# Recognition of a spore cortex-lytic protein by an antibody Fv

A phenylalanine on the first strand of a spore cortex-lytic protein from an Oscillospiraceae bacterium lies where the heavy and light chains of a designed antibody Fv meet the target together. Structures and binding outcomes in this study are all computational predictions, and none is measured.

Target: MAEQGFITARVFSTDAQLPIEGANVTISQPSQNGTQLLASRLTDRNGNISPIAVDTPDRSESLQAGTPAPFTLVDITVDYPGYERILVENAQVFSGIVTQQNLVLIPLQERPQAWNLTEIFQVSAQNL

Starting Fv: VH: EVQLQQSGPELVKPGASVKVSCKASGYTFTNGFMYWVKQNHGESLEWIAYIIENNDTTFYNQKFQGKATVTLDKSSSTAFMHLNSLTSEDSAVYYCARINTYDIFWGQGTLVTVSA VL: QAVVTQESALTTSPGETVTLTCRSSTGAVTTGHLVNWVQEKPDHLFSGLIGVGNKRLPGVPARFSGSLTGDKAVLTITGAQTEDEAIYFCALQIDDDVVFGGGTKLTVL

Folding the sequences together gives this model.
């Protein structure tokens, strides 16, 4: 009988390390027909999602000495407008373990197009 | 043996605060979830909040936002729930409960009575 | 505003098999809802019965079992005994909330 482990996540911005509310955190696995979605959650005002349960092998299936506990692999995606998408591939989930993913979103570059910078330079008195 | 031992009954006046303790023995605060539950007049159960033991992240029932504050003190193996601005509607039995993949344990309950 | 619904009361006899159900207003109950079952005996004595993954907890008699059947969670007592007379609650985690059912009062006559 399968057991369960848990994934929690906290999402914050890199620039002020402030929590990000409303980021979409998804947990998925590969399947025969592409990607199977296990769960999707929005972060709260503290940047947290509630724990997501993930089916895992029974802890007892690795009772040999020196053998690591068996695990399940998942992929984690974080989406939030104005920020680079995060993809964590092959996160390990173990029976009975609550694993927190601390995820730092990086703002998309807000640089103007090159023509915008060129326009500023062409208007600048420094062309003198 | 795992036990959750809660503090004794409280009789308080409206507007006061109360802090309920829940002392854990037989395990350490890791890989579990510590819940707080209100039992209304011996029948219905309402979830108040829970804490993820690994990182102290908390989740609150919106009904109890601003009313309850929950914490863990790992050095004393004790969970706490603070209830503020008490009214007669807060009179109830309050429980701590710990859940993980393998077990569920409940405290014995703490009676809080709010009376003028 | 998820609502978790249980039978308000059931009556059975010693030796009979009884089934208690737990339904969610949000749809089918799945393993992700972290279903658990607890028993309340007189004087507010709460004991866990069935935990995460429908695991029977240590010390719980083998007559108790949990399952997901159709769209609901089910607690089955195979060969009910008089000491099983109690109130049984299920609890689900639905998104960020934990929601208790209203409890089923089981009478064993």
């Amino acid at each position: 009988m399968a057991e369960q482990g848990f994934i929690t996540a906290r999402v914050f911005s890199t620039d002020a390390q402030l929590p990000i509310e409303g980021a979409n955190v998804t947990i998925s696995q590969p399947s025969q027909n592409g990607t199977q979605l296990l769960a999707s959650r929005l972060t709260d005002r503290n940047g947290n999602i509630s724990p997501i349960a993930v089916d895992t092998p029974d802890r007892s299936e690795s009772l040999q000495a020196g053998t690591p506990a068996p695990f399940t692999l998942v992929d984690i995606t974080v989406d939030y407008p104005g920020y680079e998408r995060i993809l964590v591939e092959n996160a390990q989930v173990f029976s009975g373990i609550v694993t927190q993913q601390n995820l730092v979103l990086i703002p998309l570059q807000e640089r103007p197009q090159a023509w915008n910078l060129t326009e500023i330079f062409q208007v600048s008195a420094q062309n003198l | 043996e795992v036990q959750l031992q809660q503090s004794g009954p409280e009789l308080v006046k409206p507007g006061a605060s109360v802090k309920v303790s829940c002392k854990a023995s037989g395990y350490t605060f890791t890989n579990g979830f510590m819940y707080w539950v209100k039992q209304n007049h011996g029948e219905s159960l309402e979830w108040i909040a829970y804490i993820i033991e690994n990182n102290d992240t908390t989740f609150y029932n919106q009904k109890f936002q601003g009313k309850a504050t929950v914490t863990l003190d790992k050095s004393s193996s004790t969970a706490f729930m603070h209830l503020n601005s008490l009214t007669s509607e807060d009179s109830a039995v309050y429980y701590c409960a710990r859940i993980n993949t393998y077990d569920i344990f409940w405290g014995q309950g703490t009676l809080v009575t709010v009376s003028a | 505003q998820a609502v978790v619904t249980q039978e308000s009361a059931l009556t059975t006899s010693p030796g009979e098999t009884v089934t208690l159900t737990c339904r969610s207003s949000t749809g089918a109950v799945t393993t992700g809802h972290l279903v658990n079952w607890v028993q309340e005996k007189p004087d507010h004595l709460f004991s866990g019965l069935i935990g995460v993954g429908n695991k029977r907890l240590p010390g719980v008699p083998a007559r108790f079992s949990g399952s997901l059947t159709g769209d609901k969670a089910v607690l089955t007592i195979t060969g009910a005994q008089t000491e099983d007379e109690a109130i049984y609650f299920c609890a689900l985690q639905i998104d960020d909330d934990v929601v208790f059912g209203g409890g089923t009062k089981l009478t064993v006559l």

Numbering is sequential along each chain. That phenylalanine, target Phe6, initially touches heavy Phe33, light Leu34 and light Val52. Nearby, heavy CDR-H2 covers target Asn48 to Pro51, and heavy Asn31, Asn54 and Asn55 hydrogen-bond along the strand bearing target Val98 and Gln100. Each round is compared with the baseline, the best design so far.

## Round 1

Consider heavy Tyr102Phe/light Thr31Lys/light Asp97Ala. Relative to the baseline, predicted affinity is raised.

Losing its hydroxyl, heavy 102 in CDR-H3 gives up hydrogen bonds to target Ser95 and Gly96 and rests against Glu3 and Gly96. Light Lys31 in CDR-L1 forms a salt bridge with target Asp55, where threonine had no lasting contact. Light 97 remains uninvolved, while light Lys55 trades its salt bridge with target Glu3 for a backbone bond to Ala2. The new charge pair plausibly helps, though no substitution is isolated. All three enter the baseline.

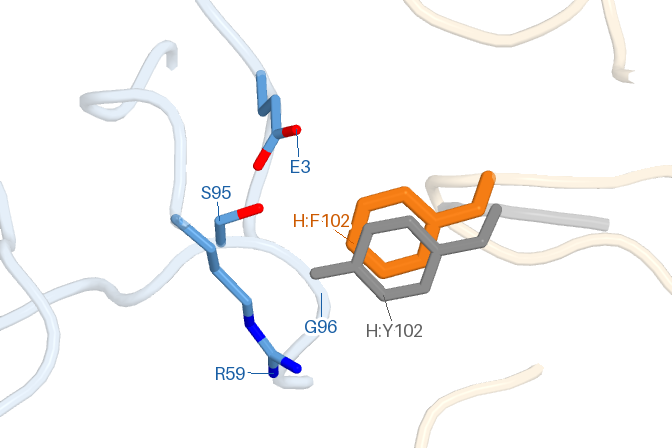
Heavy Tyr102Phe near target Glu3, Arg59, Ser95 and Gly96, with the old side chain gray, the new one orange and target residues blue. The close-ups each come from a single predicted structure, whose polar contacts are dashed; the description keeps to bonds found in a majority of the models.

## Round 2

The heavy Phe33Ile/Tyr50Met/Phe102His variant is predicted to bind the target far worse.

No reliable complex emerges, so the new contacts are unknown. In the baseline, heavy Phe33 spans target Phe6, Pro51 and Val98, heavy Tyr50 also meets Pro51, and heavy Phe102 lies against Glu3 and Gly96. Replacing these broad rings together probably removes too much packing surface.

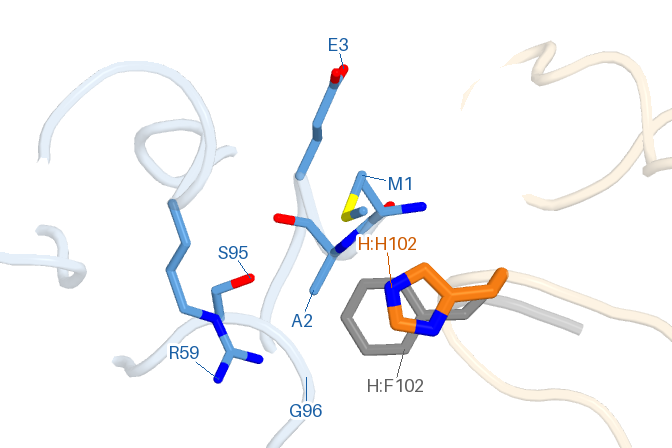
Heavy Phe102His near target Glu3, Arg59, Ser95 and Gly96.

## Round 3

For heavy Asn100Gly/light Leu34Tyr/light Asp95Ser, the prediction is reduced binding.

Light Leu34 only grazes target Phe6 and Ala53; tyrosine instead packs against target Ile52 and Ala53 and bonds to the Ala53 backbone. Light 95 stays marginal, and heavy 100 makes no stable contact in either form. Elsewhere, heavy Thr101 loses its hold on target Gln4, and heavy Ile52 leaves target Thr8. The larger ring or the flexible glycine may unsettle the fit.

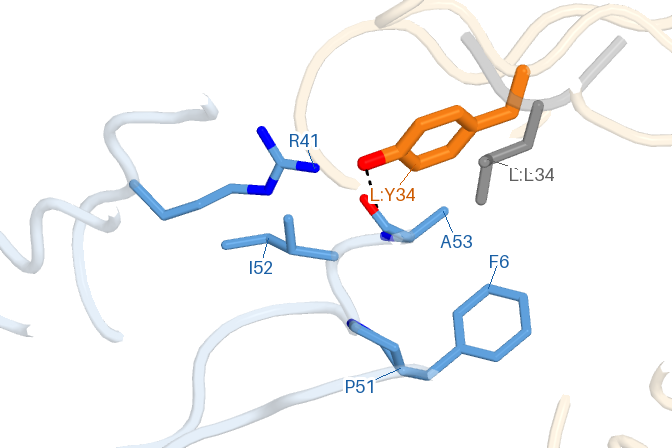
Light Leu34Tyr near target Phe6, Pro51, Ile52 and Ala53.

## Round 4

Consider heavy Thr57Val/light Gly32Ser/light Leu34Ile. The computed affinity rises above the baseline's.

Light Ile34 packs against target Phe6, which leucine merely brushed, suggesting that its branched shape better suits the ring. Heavy Val57 keeps threonine's contact with target Asn48, and light Ser32 sits at the fringe of target Leu38 and Arg41. The gain belongs to the set, which becomes the baseline.

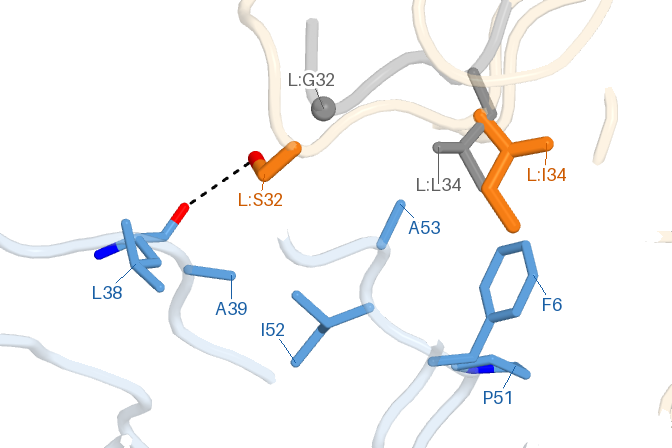
Light Leu34Ile/Gly32Ser near target Phe6, Leu38, Pro51 and Ala53.

## Round 5

The heavy Phe33Ile/heavy Asn54Tyr/light Gln93His variant is expected to bind far worse.

Again the complex cannot be placed with confidence. Besides the central ring, the substitutions replace two hydrogen-bonding amides: heavy Asn54, at the target Val98 backbone, and light Gln93, at target Ser50 and Pro51. Phe33Ile is shared with round 2, which casts suspicion on it without proving it responsible.

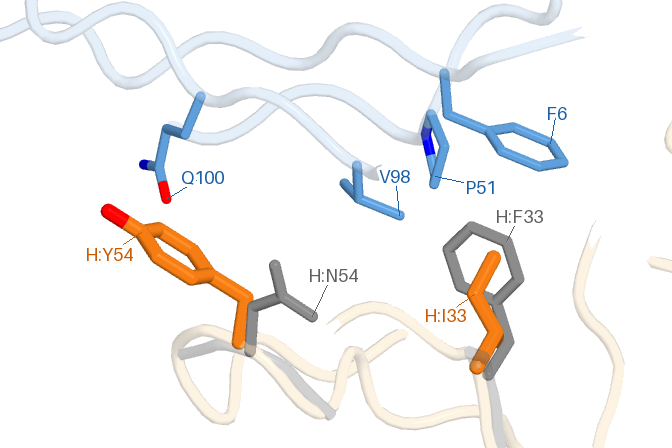
Heavy Phe33Ile/Asn54Tyr near target Phe6, Pro51, Val98 and Gln100.

## Round 6

With heavy Asn54Ser/light Ile34Tyr, the predicted effect is weaker binding.

Serine, apparently too short, loses the bond from heavy 54 to the target Val98 backbone. Light Tyr34 again settles on target Ile52 and Ala53, abandoning Phe6. Light Val52 also leaves Phe6, and CDR-L3 loses hydrogen bonds to target Ser50 and Pro51. Tyrosine seems to buy its own contacts at the expense of others.

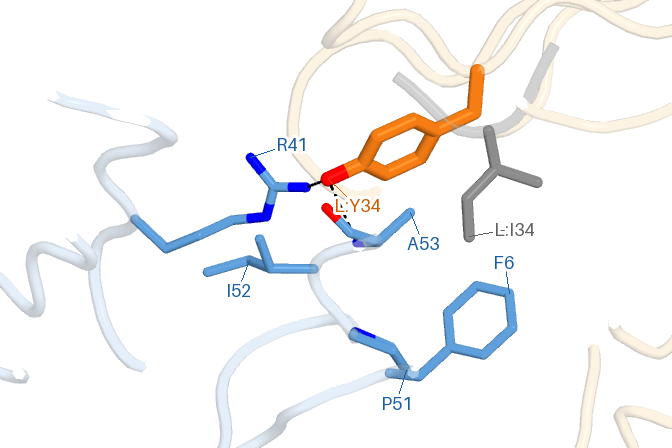
Light Ile34Tyr near target Phe6, Pro51, Ile52 and Ala53.

## Round 7

Consider light Lys55Arg/Asp96Asn. Modelled affinity increases over the baseline.

Light Asp96 in CDR-L3 scarcely reaches target Leu42 and Ser50, whereas asparagine bonds to both backbones and to the Ser50 side chain. An amide can donate hydrogen bonds to carbonyls, which a carboxylate cannot. Light Arg55 only skims the target's amino terminus, losing lysine's bond to Ala2, and light Gln93 releases target Pro51. Asn96 is therefore the likelier contributor, and both substitutions are carried forward.

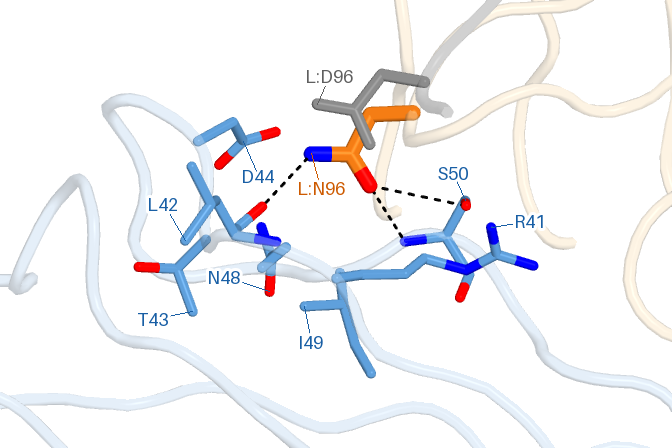
Light Asp96Asn near target Arg41, Leu42, Asn48 and Ser50.

## Round 8

The heavy Met34Ile/light Val98Thr variant is predicted to bind about as well as the baseline.

Neither position holds a contact before or after. Light Ser32 and Gln93 gain hydrogen bonds to the target without an evident benefit, and the baseline stands.

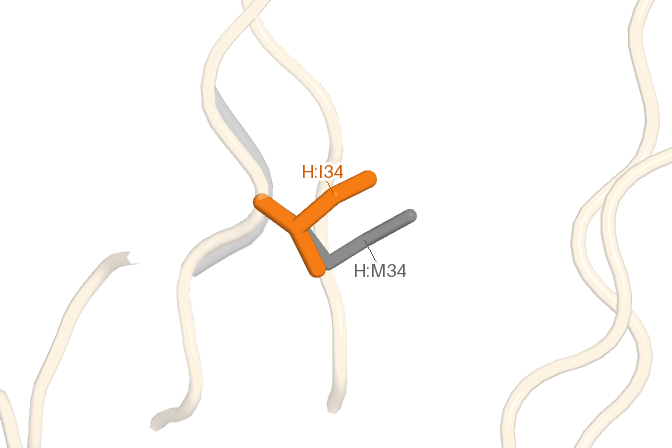
Heavy Met34Ile, with no target residue close enough to draw.

## Round 9

For heavy Ile99Ala/heavy Thr101Ala/light Val35Leu, the prediction is essentially unchanged binding.

Heavy Thr101 bonds to the target Gln4 backbone and packs against Gln4 and Gly96; alanine exchanges these for contact with target Phe6. The other two positions stay off the interface. Added packing by light Ser32 and Ile34 may help offset the lost bond. None of these substitutions is kept.

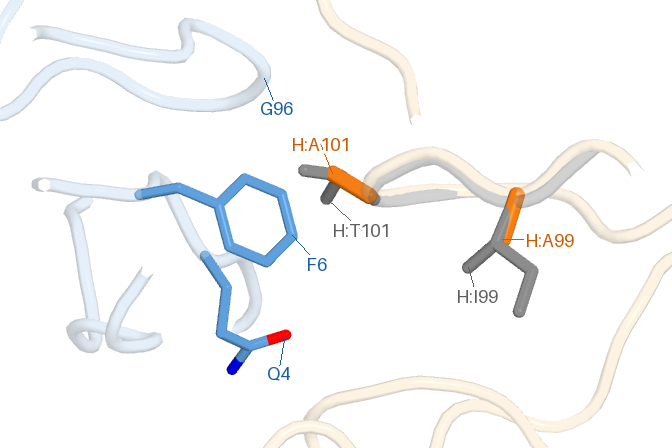
Heavy Thr101Ala/Ile99Ala near target Gln4, Phe6 and Gly96.

## Round 10

Consider heavy Thr30Ser/Met34Ile/Asn100Ser. Computed affinity is neither raised nor lowered appreciably.

Although these residues lie in CDR-H1 and CDR-H3, none engages the target steadily in either form, which probably explains the tolerance. The baseline is retained.

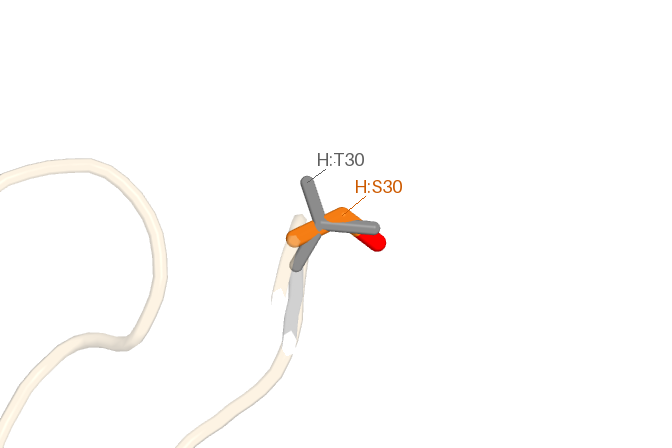
Heavy Thr30Ser, with no target residue within drawing range.

## Round 11

The heavy Phe102Tyr/light Ser32Tyr/light Asn96Asp variant is modelled as binding far worse.

Heavy Tyr102 adds hydrogen bonds to target Glu3, Arg59 and Ser95. Light Tyr32 trades a backbone bond to target Arg41 for contacts with Gln36 and Leu38, and light Asp95 pairs with Arg41. However, light Asp96 forfeits asparagine's bonds to target Leu42 and Ser50, and light Gln93 also lets go of Ser50. Polar contacts gained elsewhere appear not to replace this network.

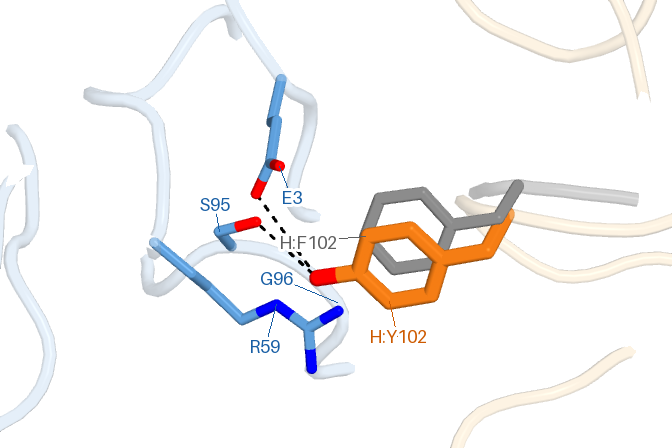
Heavy Phe102Tyr near target Glu3, Arg59, Ser95 and Gly96.

## Round 12

With heavy Asn31Leu/heavy Tyr50Met/light Gly53Thr, predicted binding falls sharply.

Leucine cannot reproduce the bond from heavy Asn31 to the target Val98 backbone, and makes only glancing contact with Gly96 and Ile97. Heavy Met50 still meets target Pro51, but heavy Phe33 loses both Pro51 and Val98. Light 53 loses its faint contact with the target's amino terminus. The damage plausibly combines a missing hydrogen bond with loosened central packing.

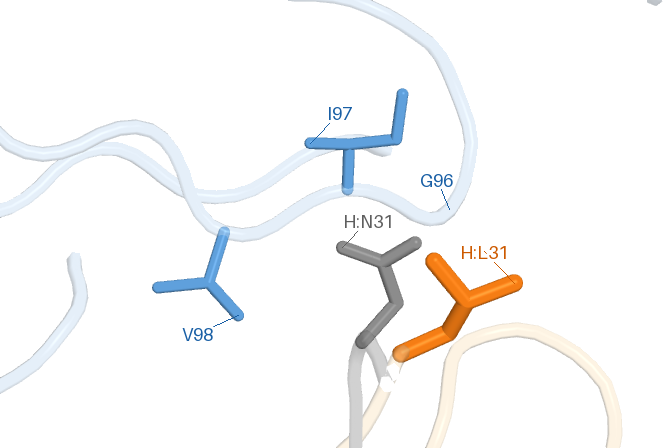
Heavy Asn31Leu near target Gly96, Ile97 and Val98.

## Round 13

Consider heavy Thr101Ala/light Val35Leu. Expected affinity stays near the baseline's.

As in round 9, heavy Ala101 swaps target Gln4 and Gly96 for Phe6, and light 35 remains out of contact. CDR-L1 gains contacts while heavy Asn54 loses its bond to target Val98. The matching outcomes suggest that Ile99Ala mattered little and that the Thr101 hydroxyl is dispensable. The pair is not adopted.

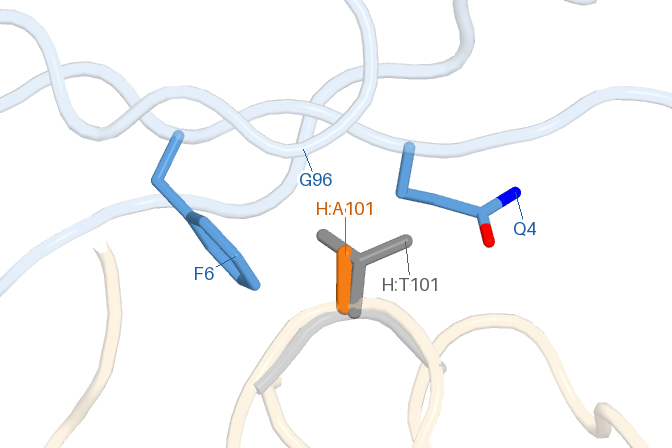
Heavy Thr101Ala near target Gln4, Phe6 and Gly96.

## Round 14

The heavy Phe102Asp/light Ile94Leu/light Asn96Ser variant is predicted to bind far worse.

Heavy Asp102 forms a salt bridge with target Arg59 but sacrifices the ring's packing against Glu3 and Arg59. Light Ser96 loses all steady contact, and light Leu94 only just reaches target Ser50. Heavy Asn31 and Thr101 also lose their bonds to the target backbone. The charge pair seems unable to compensate for losses on both chains.

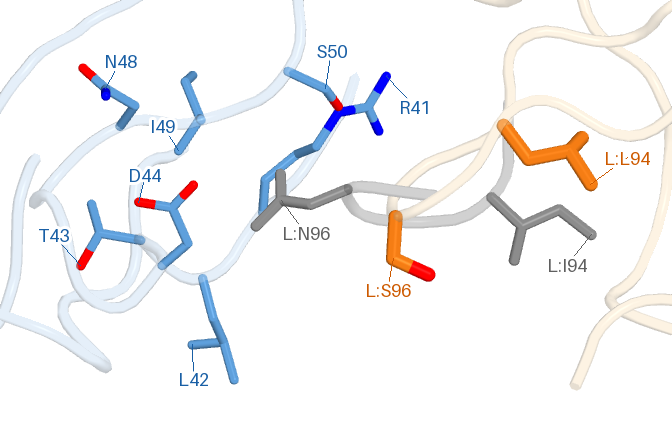
Light Asn96Ser/Ile94Leu near target Arg41, Leu42 and Ser50.

## What the target wants

The best design is that of round 7, carrying heavy Thr57Val/Tyr102Phe and light Thr31Lys/Gly32Ser/Leu34Ile/Lys55Arg/Asp96Asn/Asp97Ala. Its interface is modelled with confidence, and its predicted binding far exceeds the starting design's.

Final Fv: VH: EVQLQQSGPELVKPGASVKVSCKASGYTFTNGFMYWVKQNHGESLEWIAYIIENNDVTFYNQKFQGKATVTLDKSSSTAFMHLNSLTSEDSAVYYCARINTFDIFWGQGTLVTVSA VL: QAVVTQESALTTSPGETVTLTCRSSTGAVTKSHIVNWVQEKPDHLFSGLIGVGNRRLPGVPARFSGSLTGDKAVLTITGAQTEDEAIYFCALQIDNAVVFGGGTKLTVL

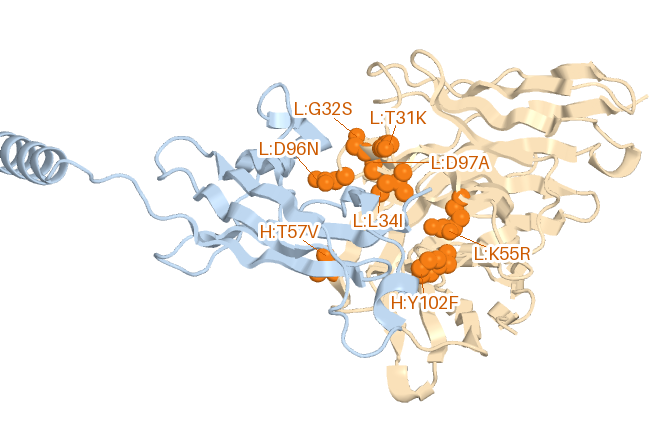
The final complex, with the target pale blue, the binder pale orange and side chains that differ from the start as orange spheres.

The predictions favor a hydrophobic center: aromatic heavy Phe33 and Tyr50 over target Pro51, with heavy Phe33, light Ile34 and light Val52 around target Phe6. Around it, they favor amides that reach the target backbone, namely heavy Asn31 and Asn54 at Val98 and light Asn96 at Leu42 and Ser50. At the rim, they favor light Lys31 opposite target Asp55 and heavy Phe102 against target Glu3 and Arg59. Heavy 101 accepts threonine or alanine.

The predictions disfavor tyrosine at light 34, nonaromatic residues at heavy 33 and 50, polar replacements for heavy Phe102, and loss of the backbone-binding amides. Because every substitution comes with others, these preferences remain inferences.